Interviewer: The target is guanyl-specific ribonuclease C2: MLYNKLITIAALLVPALAAPQGLDVRDCDYTCGSHCYSASAVSDAQSAGYQLYSAGQSVGRSRYPHQYRNYEGFNFPVSGNYYEWPILSSGSTYNGGSPGADRVVFNDNDELAGLITHTGASGNGFVACSGW

The starting minibinder is: MVKDLSEEQKEKFIKFFKRFLKKYKEVVEEIKKTQNRKLFLILMTILYKELKKYAKENGLEHIVADYDYNDIMRLIDELKSEDKELNGFKFNFQ

Backbone model:
């Protein structure tokens, strides 16, 4: 009786190996708050933003794309100057309206730095989206 | 951003930003001395909220409707050519 209880307790106390938890998991390449983005959606947004950047053009009241100074101190995997561009959960390309909460960040060389979002940030700052 | 502003609108923003620097002088000095990113981001939340209120009271709301604090900092950077006292908003982090 005690042996069976100890085995049960020990099995419950064994740390779960980093096995995948496949139950009820959405397969998003990136997640910003509740917004799910595929790698292709991010690539499309980045390409649209970089096209305007390279042409010296911008849209919207906040003039996207524009420099992102990384005051939050994110550890981006690429170096350079960073630029932020809205990515829309609708899948539409940003065209100068409301930018929403989510941004693709790319550098001078059209390399993806990451995704950031106002969702879940204190005040009007940014937090990192998952997936990068 | 500044190219789209009238002289009156520029003067209103400059007045606000200079007053903000004076009001929070000790916090600004502490951020620069210590390189404290958390304190900086707290100050930027205050800047955002106070600017939005000022803009609503002064007919500037549509200019800043979609601004976050990064947009406000870019506006400040452009206005520095109009008034060098705004160099008080220079923050350099490691």
């Amino acid at each position: 009786m005690l042996y069976n209880k100890l085995i049960t307790i020990a099995a419950l106390l064994v740390p779960a190996l980093a096995a995948p938890q496949g139950l009820d998991v959405r397969d998003c390449d990136y997640t910003c708050g509740s917004h799910c983005y595929s790698a292709s959606a991010v690539s499309d947004a980045q390409s649209a933003g970089y096209q305007l950047y390279s042409a010296g053009q911008s849209v919207g009241r906040s003039r996207y794309p524009h420099q992102y100074r990384n005051y939050e101190g994110f550890n981006f995997p690429v170096s350079g100057n960073y630029y932020e561009w809205p990515i829309l959960s609708s899948g539409s390309t940003y065209n100068g309206g409301s930018p929403g909460a989510d941004r693709v960040v790319f550098n001078d060389n059209d390399e993806l730095a990451g995704l950031i979002t106002h969702t879940g940030a204190s005040g009007n700052g940014f937090v990192a989206c998952s997936g990068w | 951003m500044v190219k789209d502003l009238s002289e009156e609108q520029k003067e209103k923003f400059i007045k606000f930003f200079k007053r903000f620097l004076k009001k929070y002088k000790e916090v600004v000095e502490e951020i620069k001395k210590t390189q404290n990113r958390k304190l900086f981001l707290i100050l930027m939340t205050i800047l955002y909220k106070e600017l939005k209120k000022y803009a609503k009271e002064n007919g500037l709301e549509h200019i800043v409707a979609d601004y976050d604090y990064n947009d406000i900092m870019r506006l400040i950077d452009e206005l520095k050519s109009e008034d060098k006292e705004l160099n008080g908003f220079k923050f350099n982090f490691q």

Designer: All the structures and binding outcomes discussed here come from computation rather than measurement.

Interviewer: What does binder Phe40 to Ile do, in helix 2?

Designer: Phe40 rests against target Tyr71. The mutation is expected to reduce affinity sharply. No reliable complex emerges, perhaps because a shorter, branched side chain cannot replace the contact between rings. The starting design remains the parent, which changes only when a mutant improves on it.

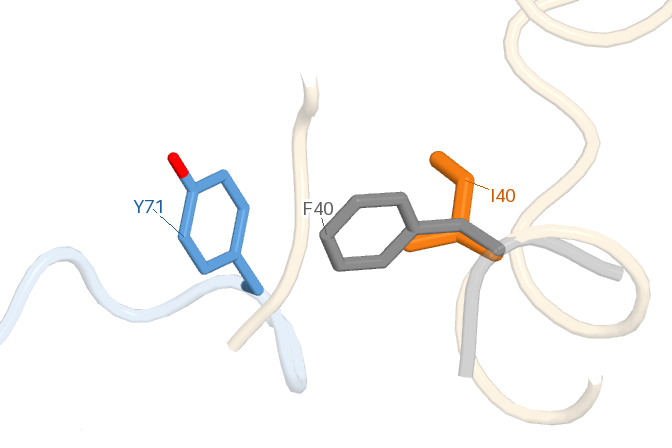
Phe40 to Ile on the parent's pose beside target Tyr71, with the old side chain gray, the new orange and the target blue. Dashes in these pictures mark polar contacts in a single prediction; the text goes by what most predictions agree on, which may be fewer bonds.

Interviewer: And binder Arg74 to Gln, in helix 4?

Designer: Arg74 hydrogen-bonds to the target's Ser62 backbone and to His66, which it also leans on. The change is computed to be favorable, so this mutant becomes the parent. Gln74 still touches His66 and hydrogen-bonds to target Arg69, while binder Met1 and Tyr67 gain contacts. A neutral amide probably suits the neighborhood of Arg69 better than another positive charge.

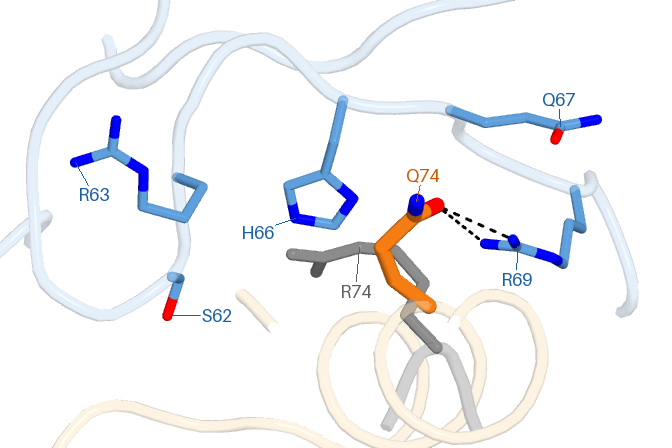
Arg74 to Gln, with target Ser62, His66 and Arg69.

Interviewer: What about binder Arg37 to Glu, in helix 2?

Designer: Arg37 hydrogen-bonds to the backbone of target Asn70 and Tyr71. By the model, this mutant is far less likely to bind. Its placement is uncertain, plausibly because glutamate cannot donate hydrogen bonds to backbone carbonyls.

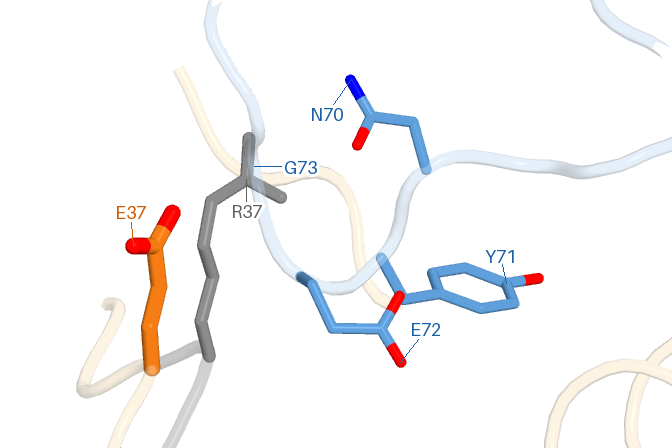
Arg37 to Glu, with target Asn70, Tyr71 and Glu72.

Interviewer: How does Asp68 to Phe fare, in the binder loop before helix 4?

Designer: Asp68 hydrogen-bonds to target His118 and touches Phe126, though it lies near the target's similarly charged Glu84. Phenylalanine is computed to be highly unfavorable, with no dependable binding arrangement. Added bulk and a lost hydrogen bond may outweigh any relief from repulsion.

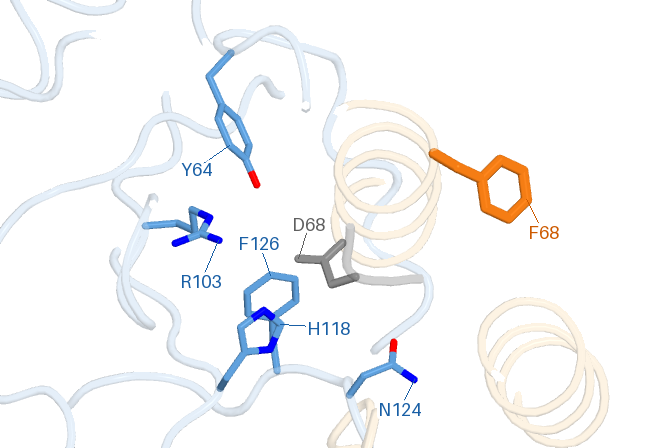
Asp68 to Phe on the parent's pose, with target Arg103, His118 and Phe126.

Interviewer: What happens with binder Arg37 to His?

Designer: The parent's arginine holds the target backbone at Asn70 and Tyr71. Histidine is expected to reduce affinity greatly, and the model cannot settle on a complex. Although histidine can donate a hydrogen bond, it probably lacks the reach.

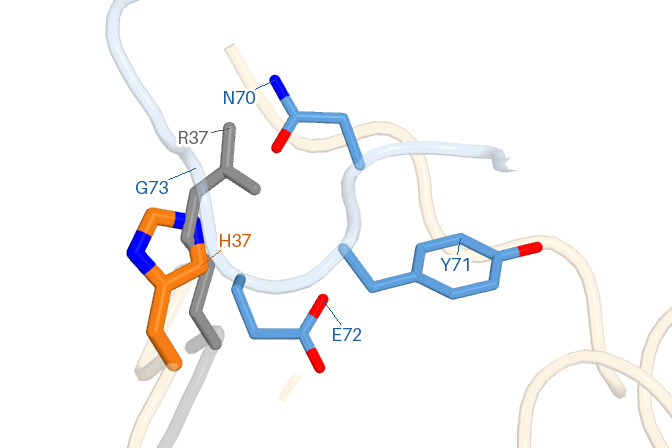
Arg37 to His, with target Asn70 through Gly73.

Interviewer: And binder Asn70 to Asp, in helix 4?

Designer: This asparagine touches target Tyr68 and hydrogen-bonds to the target's Glu84 and Gln67 backbone. The computed effect is strongly unfavorable. Aspartate keeps the Tyr68 contact and finds target Arg69's backbone, but loses both original bonds. Replacing a donor with a negative charge beside Glu84 is the likely cost.

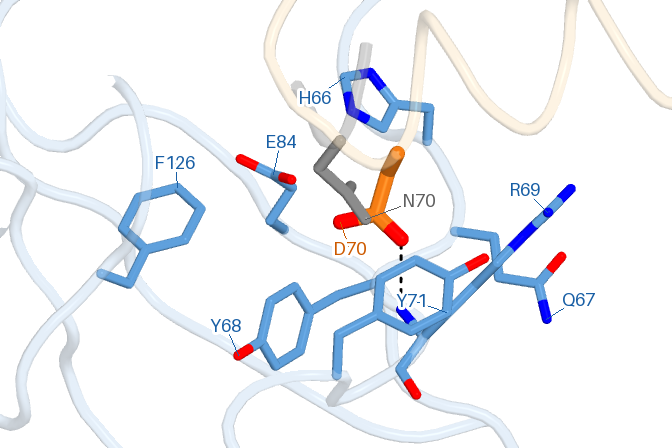
Asn70 to Asp, with target Gln67, Tyr68, Arg69 and Glu84.

Interviewer: What of Ala65 to Leu, in the binder's loop?

Designer: Ala65 sits against target Arg61. The model makes this mutant much less likely to bind and gives it no trustworthy position. The space may only accommodate a small side chain.

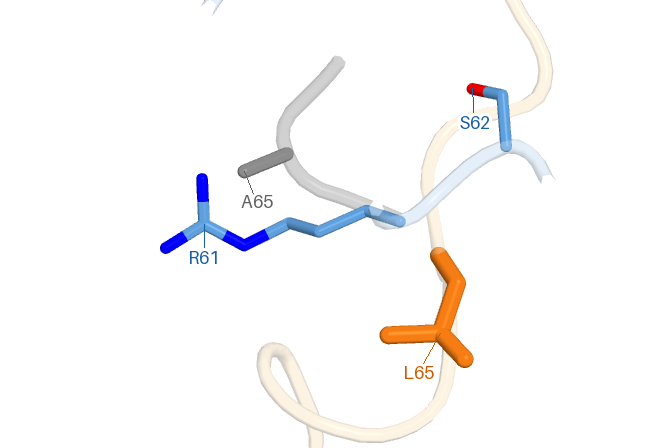
Ala65 to Leu on the parent's pose, with target Arg61 and Ser62.

Interviewer: What does binder Tyr69 to Phe do, in helix 4?

Designer: Tyr69 nestles among target Tyr71, Glu72, Asn124 and Gly125, hydrogen-bonding to Glu72 and, through its own backbone, to Asn124. Removing its hydroxyl is expected to reduce affinity substantially. Phe69 touches only Asn124 and Gly125, with neither bond, suggesting that the hydroxyl anchors the ring.

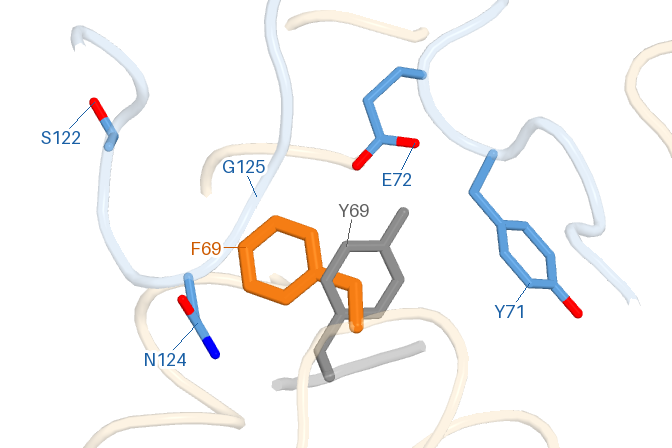
Tyr69 to Phe, with target Tyr71, Glu72, Asn124 and Gly125.

Interviewer: And binder Asp71 to Leu, on the same helix?

Designer: Asp71 hydrogen-bonds to target Ser62, Tyr64 and His66, close to the target's Glu84. Leucine is computed to be very unfavorable. It still touches Ser62 and His66 but bonds to nothing, so the polar network seems worth more than removing a charge near Glu84.

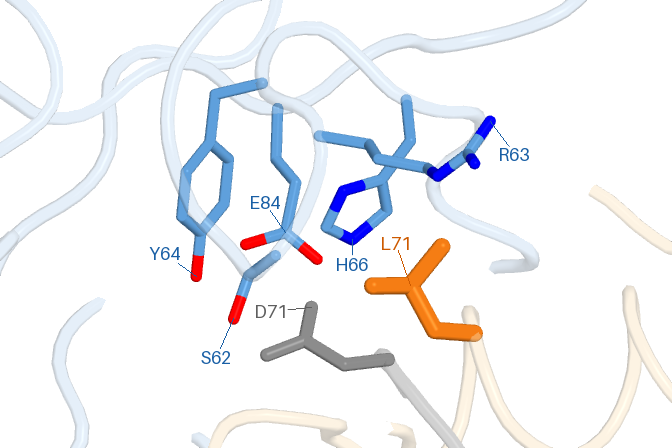
Asp71 to Leu, with target Ser62, Tyr64, His66 and Glu84.

Interviewer: How about Tyr67 to Lys, in the binder's loop?

Designer: Tyr67 lies along target Arg61 and Ser62 and hydrogen-bonds to the Arg61 backbone. Binding becomes far less likely, by the model, and no convincing complex forms. Losing the ring's broad surface may be responsible, perhaps compounded by a positive charge near Arg61.

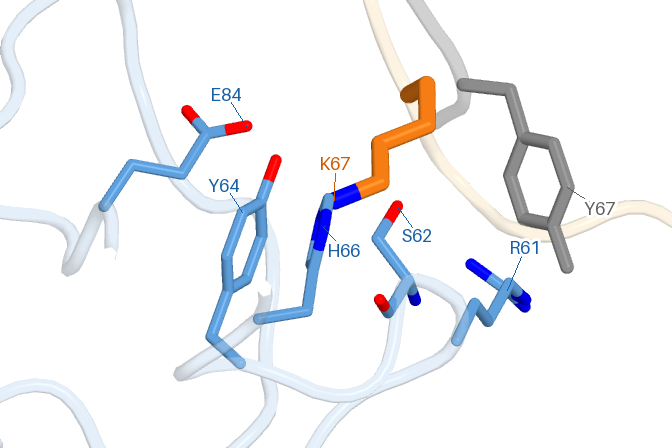
Tyr67 to Lys on the parent's pose, with target Arg61 and Ser62.

Interviewer: And its neighbor in the binder, Asp66 to Ala?

Designer: Asp66 forms a salt bridge with target Arg61 and touches target Pro99. Expected affinity falls steeply. The binder has no well-defined placement, which suggests that the charge pair helps position this loop.

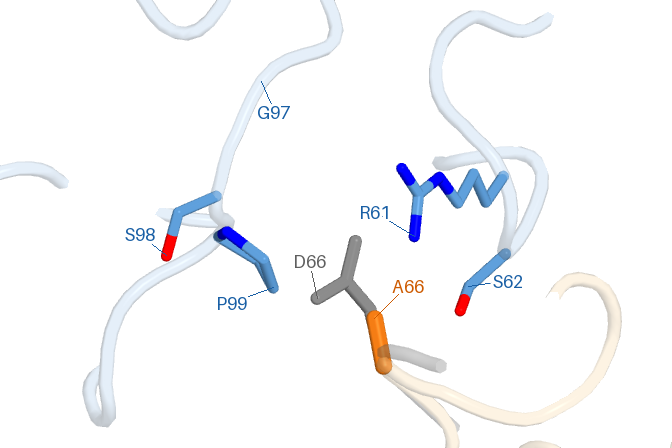
Asp66 to Ala, with target Arg61 and Pro99.

Interviewer: What follows from binder Thr45 to Val, in helix 2?

Designer: Thr45 only grazes target Gly123 and Asn124. The mutation is computed to be strongly unfavorable, leaving the complex uncertain. Valine trades a hydroxyl for a methyl, but the contacts don't explain so large an effect.

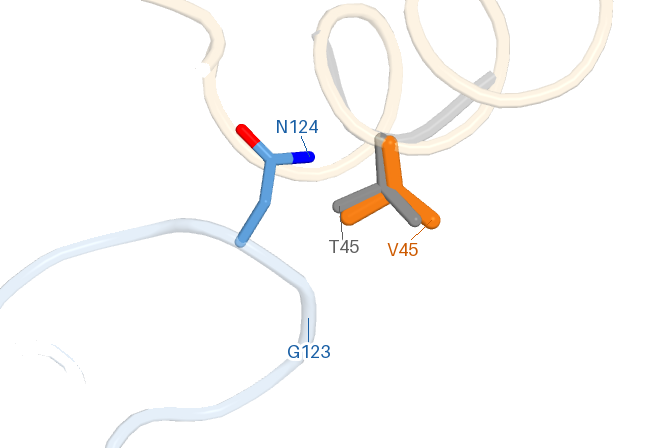
Thr45 to Val on the parent's pose, with target Gly123 and Asn124.

Interviewer: And Phe93 to Leu, in the binder's C-terminal loop?

Designer: Phe93 presses against target Tyr71. By the model, the leucine mutant is much less likely to bind, and its position is unresolved. As at binder position 40, hydrophobicity alone apparently cannot substitute for an aromatic ring.

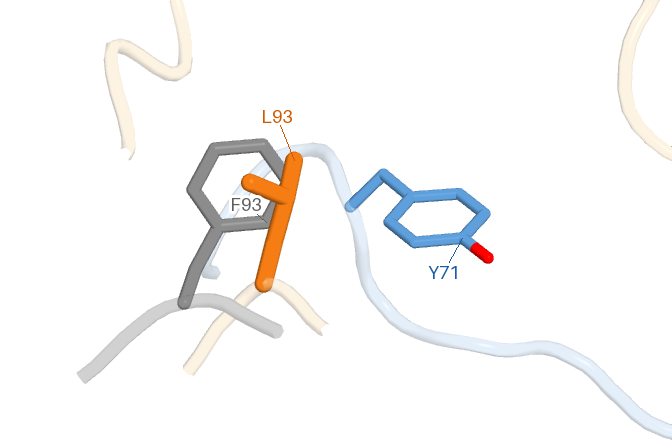
Phe93 to Leu, with target Tyr71.

Interviewer: What about binder Tyr69 to Ser?

Designer: Tyr69 spans from target Tyr71 and Glu72 to Asn124 and Gly125. Serine is expected to reduce affinity markedly. It merely brushes Asn124, and binder Tyr67 loses contacts too. Taken with the phenylalanine mutant, this suggests the hydroxyl needs a ring to carry it out to Glu72.

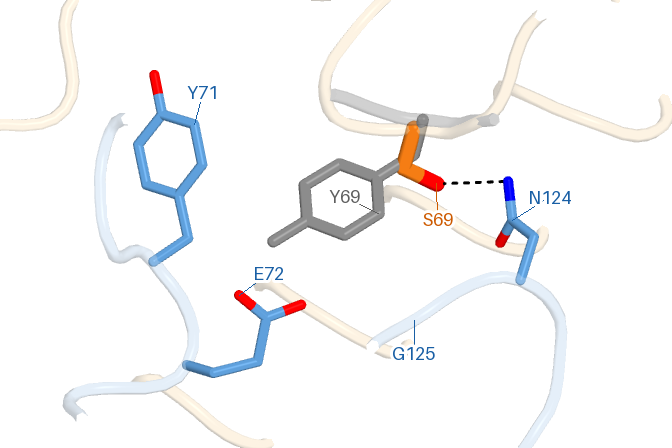
Tyr69 to Ser, with target Tyr71, Glu72, Asn124 and Gly125.

Interviewer: How does binder Tyr67 to Asp fare?

Designer: The parent's tyrosine covers target Arg61 and Ser62, bonding to the former's backbone. The computed result is highly unfavorable. The binder shifts, Asp67 scarcely reaches target Asn124, and binder His62 and Asp66 lose their bonds to Arg61. Since both charges fare poorly here, tyrosine's shape and hydrogen bond probably matter most.

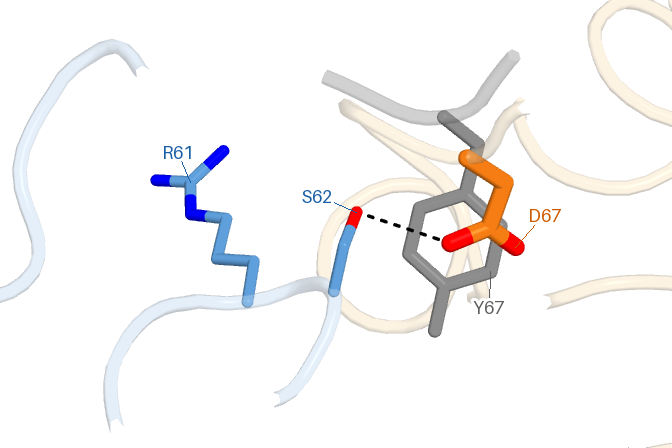
Tyr67 to Asp, with target Arg61 and Ser62.

Interviewer: And binder Tyr48 to Glu, in helix 2?

Designer: Tyr48 leans on target Asn124. The model finds binding far less likely and offers no reliable arrangement. A flexible, charged side chain is presumably a poor replacement for a flat ring against that amide.

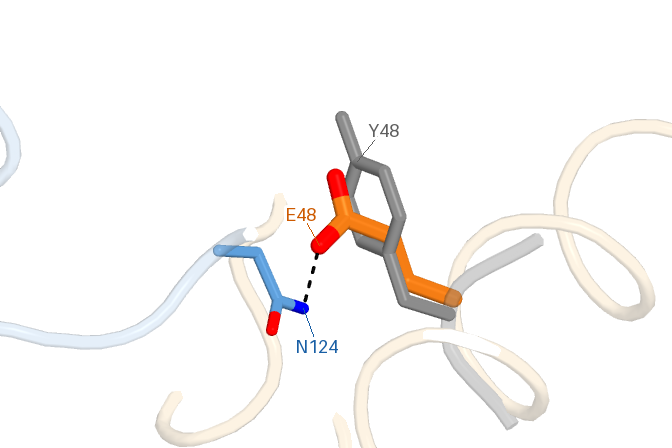
Tyr48 to Glu, with target Asn124.

Interviewer: What does binder Asp77 to Tyr do, in helix 4?

Designer: Asp77 makes a salt bridge with target Arg69. The mutation is expected to enhance affinity greatly, and it joins Gln74 in the parent. Tyr77 lies against Arg69, while binder Arg37 gains a contact with target Gly73. An aromatic face can interact well with arginine's positive group, possibly offering more than a salt bridge that competes with water.

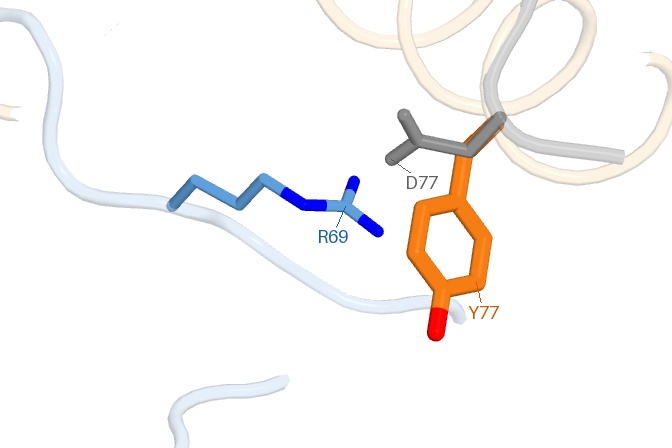
Asp77 to Tyr, with target Arg69.

Interviewer: And binder Asp71 to Ser?

Designer: In this parent, Asp71 still hydrogen-bonds to target Ser62, Tyr64 and His66. Serine is computed to be very unfavorable. Only the Ser62 bond survives, and binder Tyr67 loses its bond to target Arg61's backbone. A small hydroxyl apparently cannot serve all the carboxylate's partners.

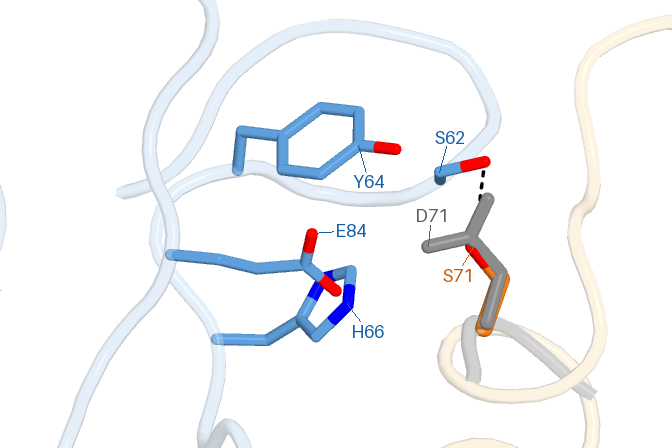
Asp71 to Ser, with target Ser62, Tyr64 and His66.

Interviewer: Which design comes out best overall?

Designer: The one carrying Arg74 to Gln and Asp77 to Tyr, which by the model is far more likely to bind than the start and has a confidently predicted interface: MVKDLSEEQKEKFIKFFKRFLKKYKEVVEEIKKTQNRKLFLILMTILYKELKKYAKENGLEHIVADYDYNDIMQLIYELKSEDKELNGFKFNFQ

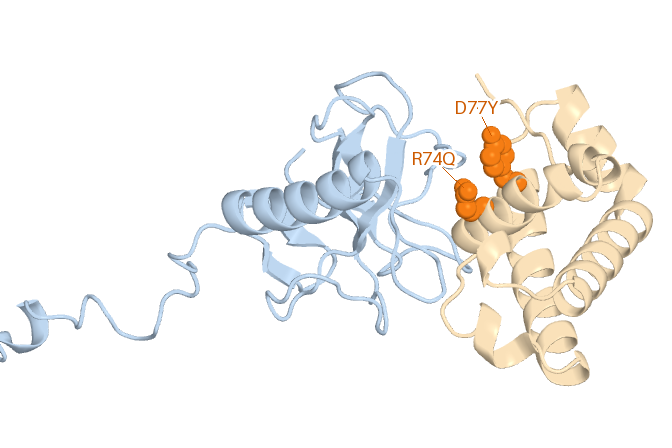
The whole final complex, with the target pale blue, the binder pale orange, and binder Gln74 and Tyr77 as orange spheres.

Interviewer: What does this target want from a binder?

Designer: The predictions favor a closely fitted stretch from binder position 65 to 71. Small Ala65, acidic Asp66 and aromatic Tyr67 meet target Arg61. Binder Asp68 bonds to target His118 and, in the final design, pairs with target Arg103. Binder Tyr69 reaches target Glu72, binder Asn70 donates to target Glu84, and binder Asp71 links target Ser62, Tyr64 and His66.

Around that stretch, they favor a long donor at binder position 37, aromatic rings at 40 and 93 against target Tyr71, and tyrosine at 48 against target Asn124. Threonine is preferred to valine at 45, for unclear reasons. Both computed gains involve target Arg69, met by a neutral amide at binder position 74 and an aromatic ring at 77.

The predictions argue against adding bulk at binder position 65 or 68, placing an acid at 70, removing the interface's aromatic rings, or giving up the hydrogen bonds of that central stretch, even through a change as small as deleting a hydroxyl.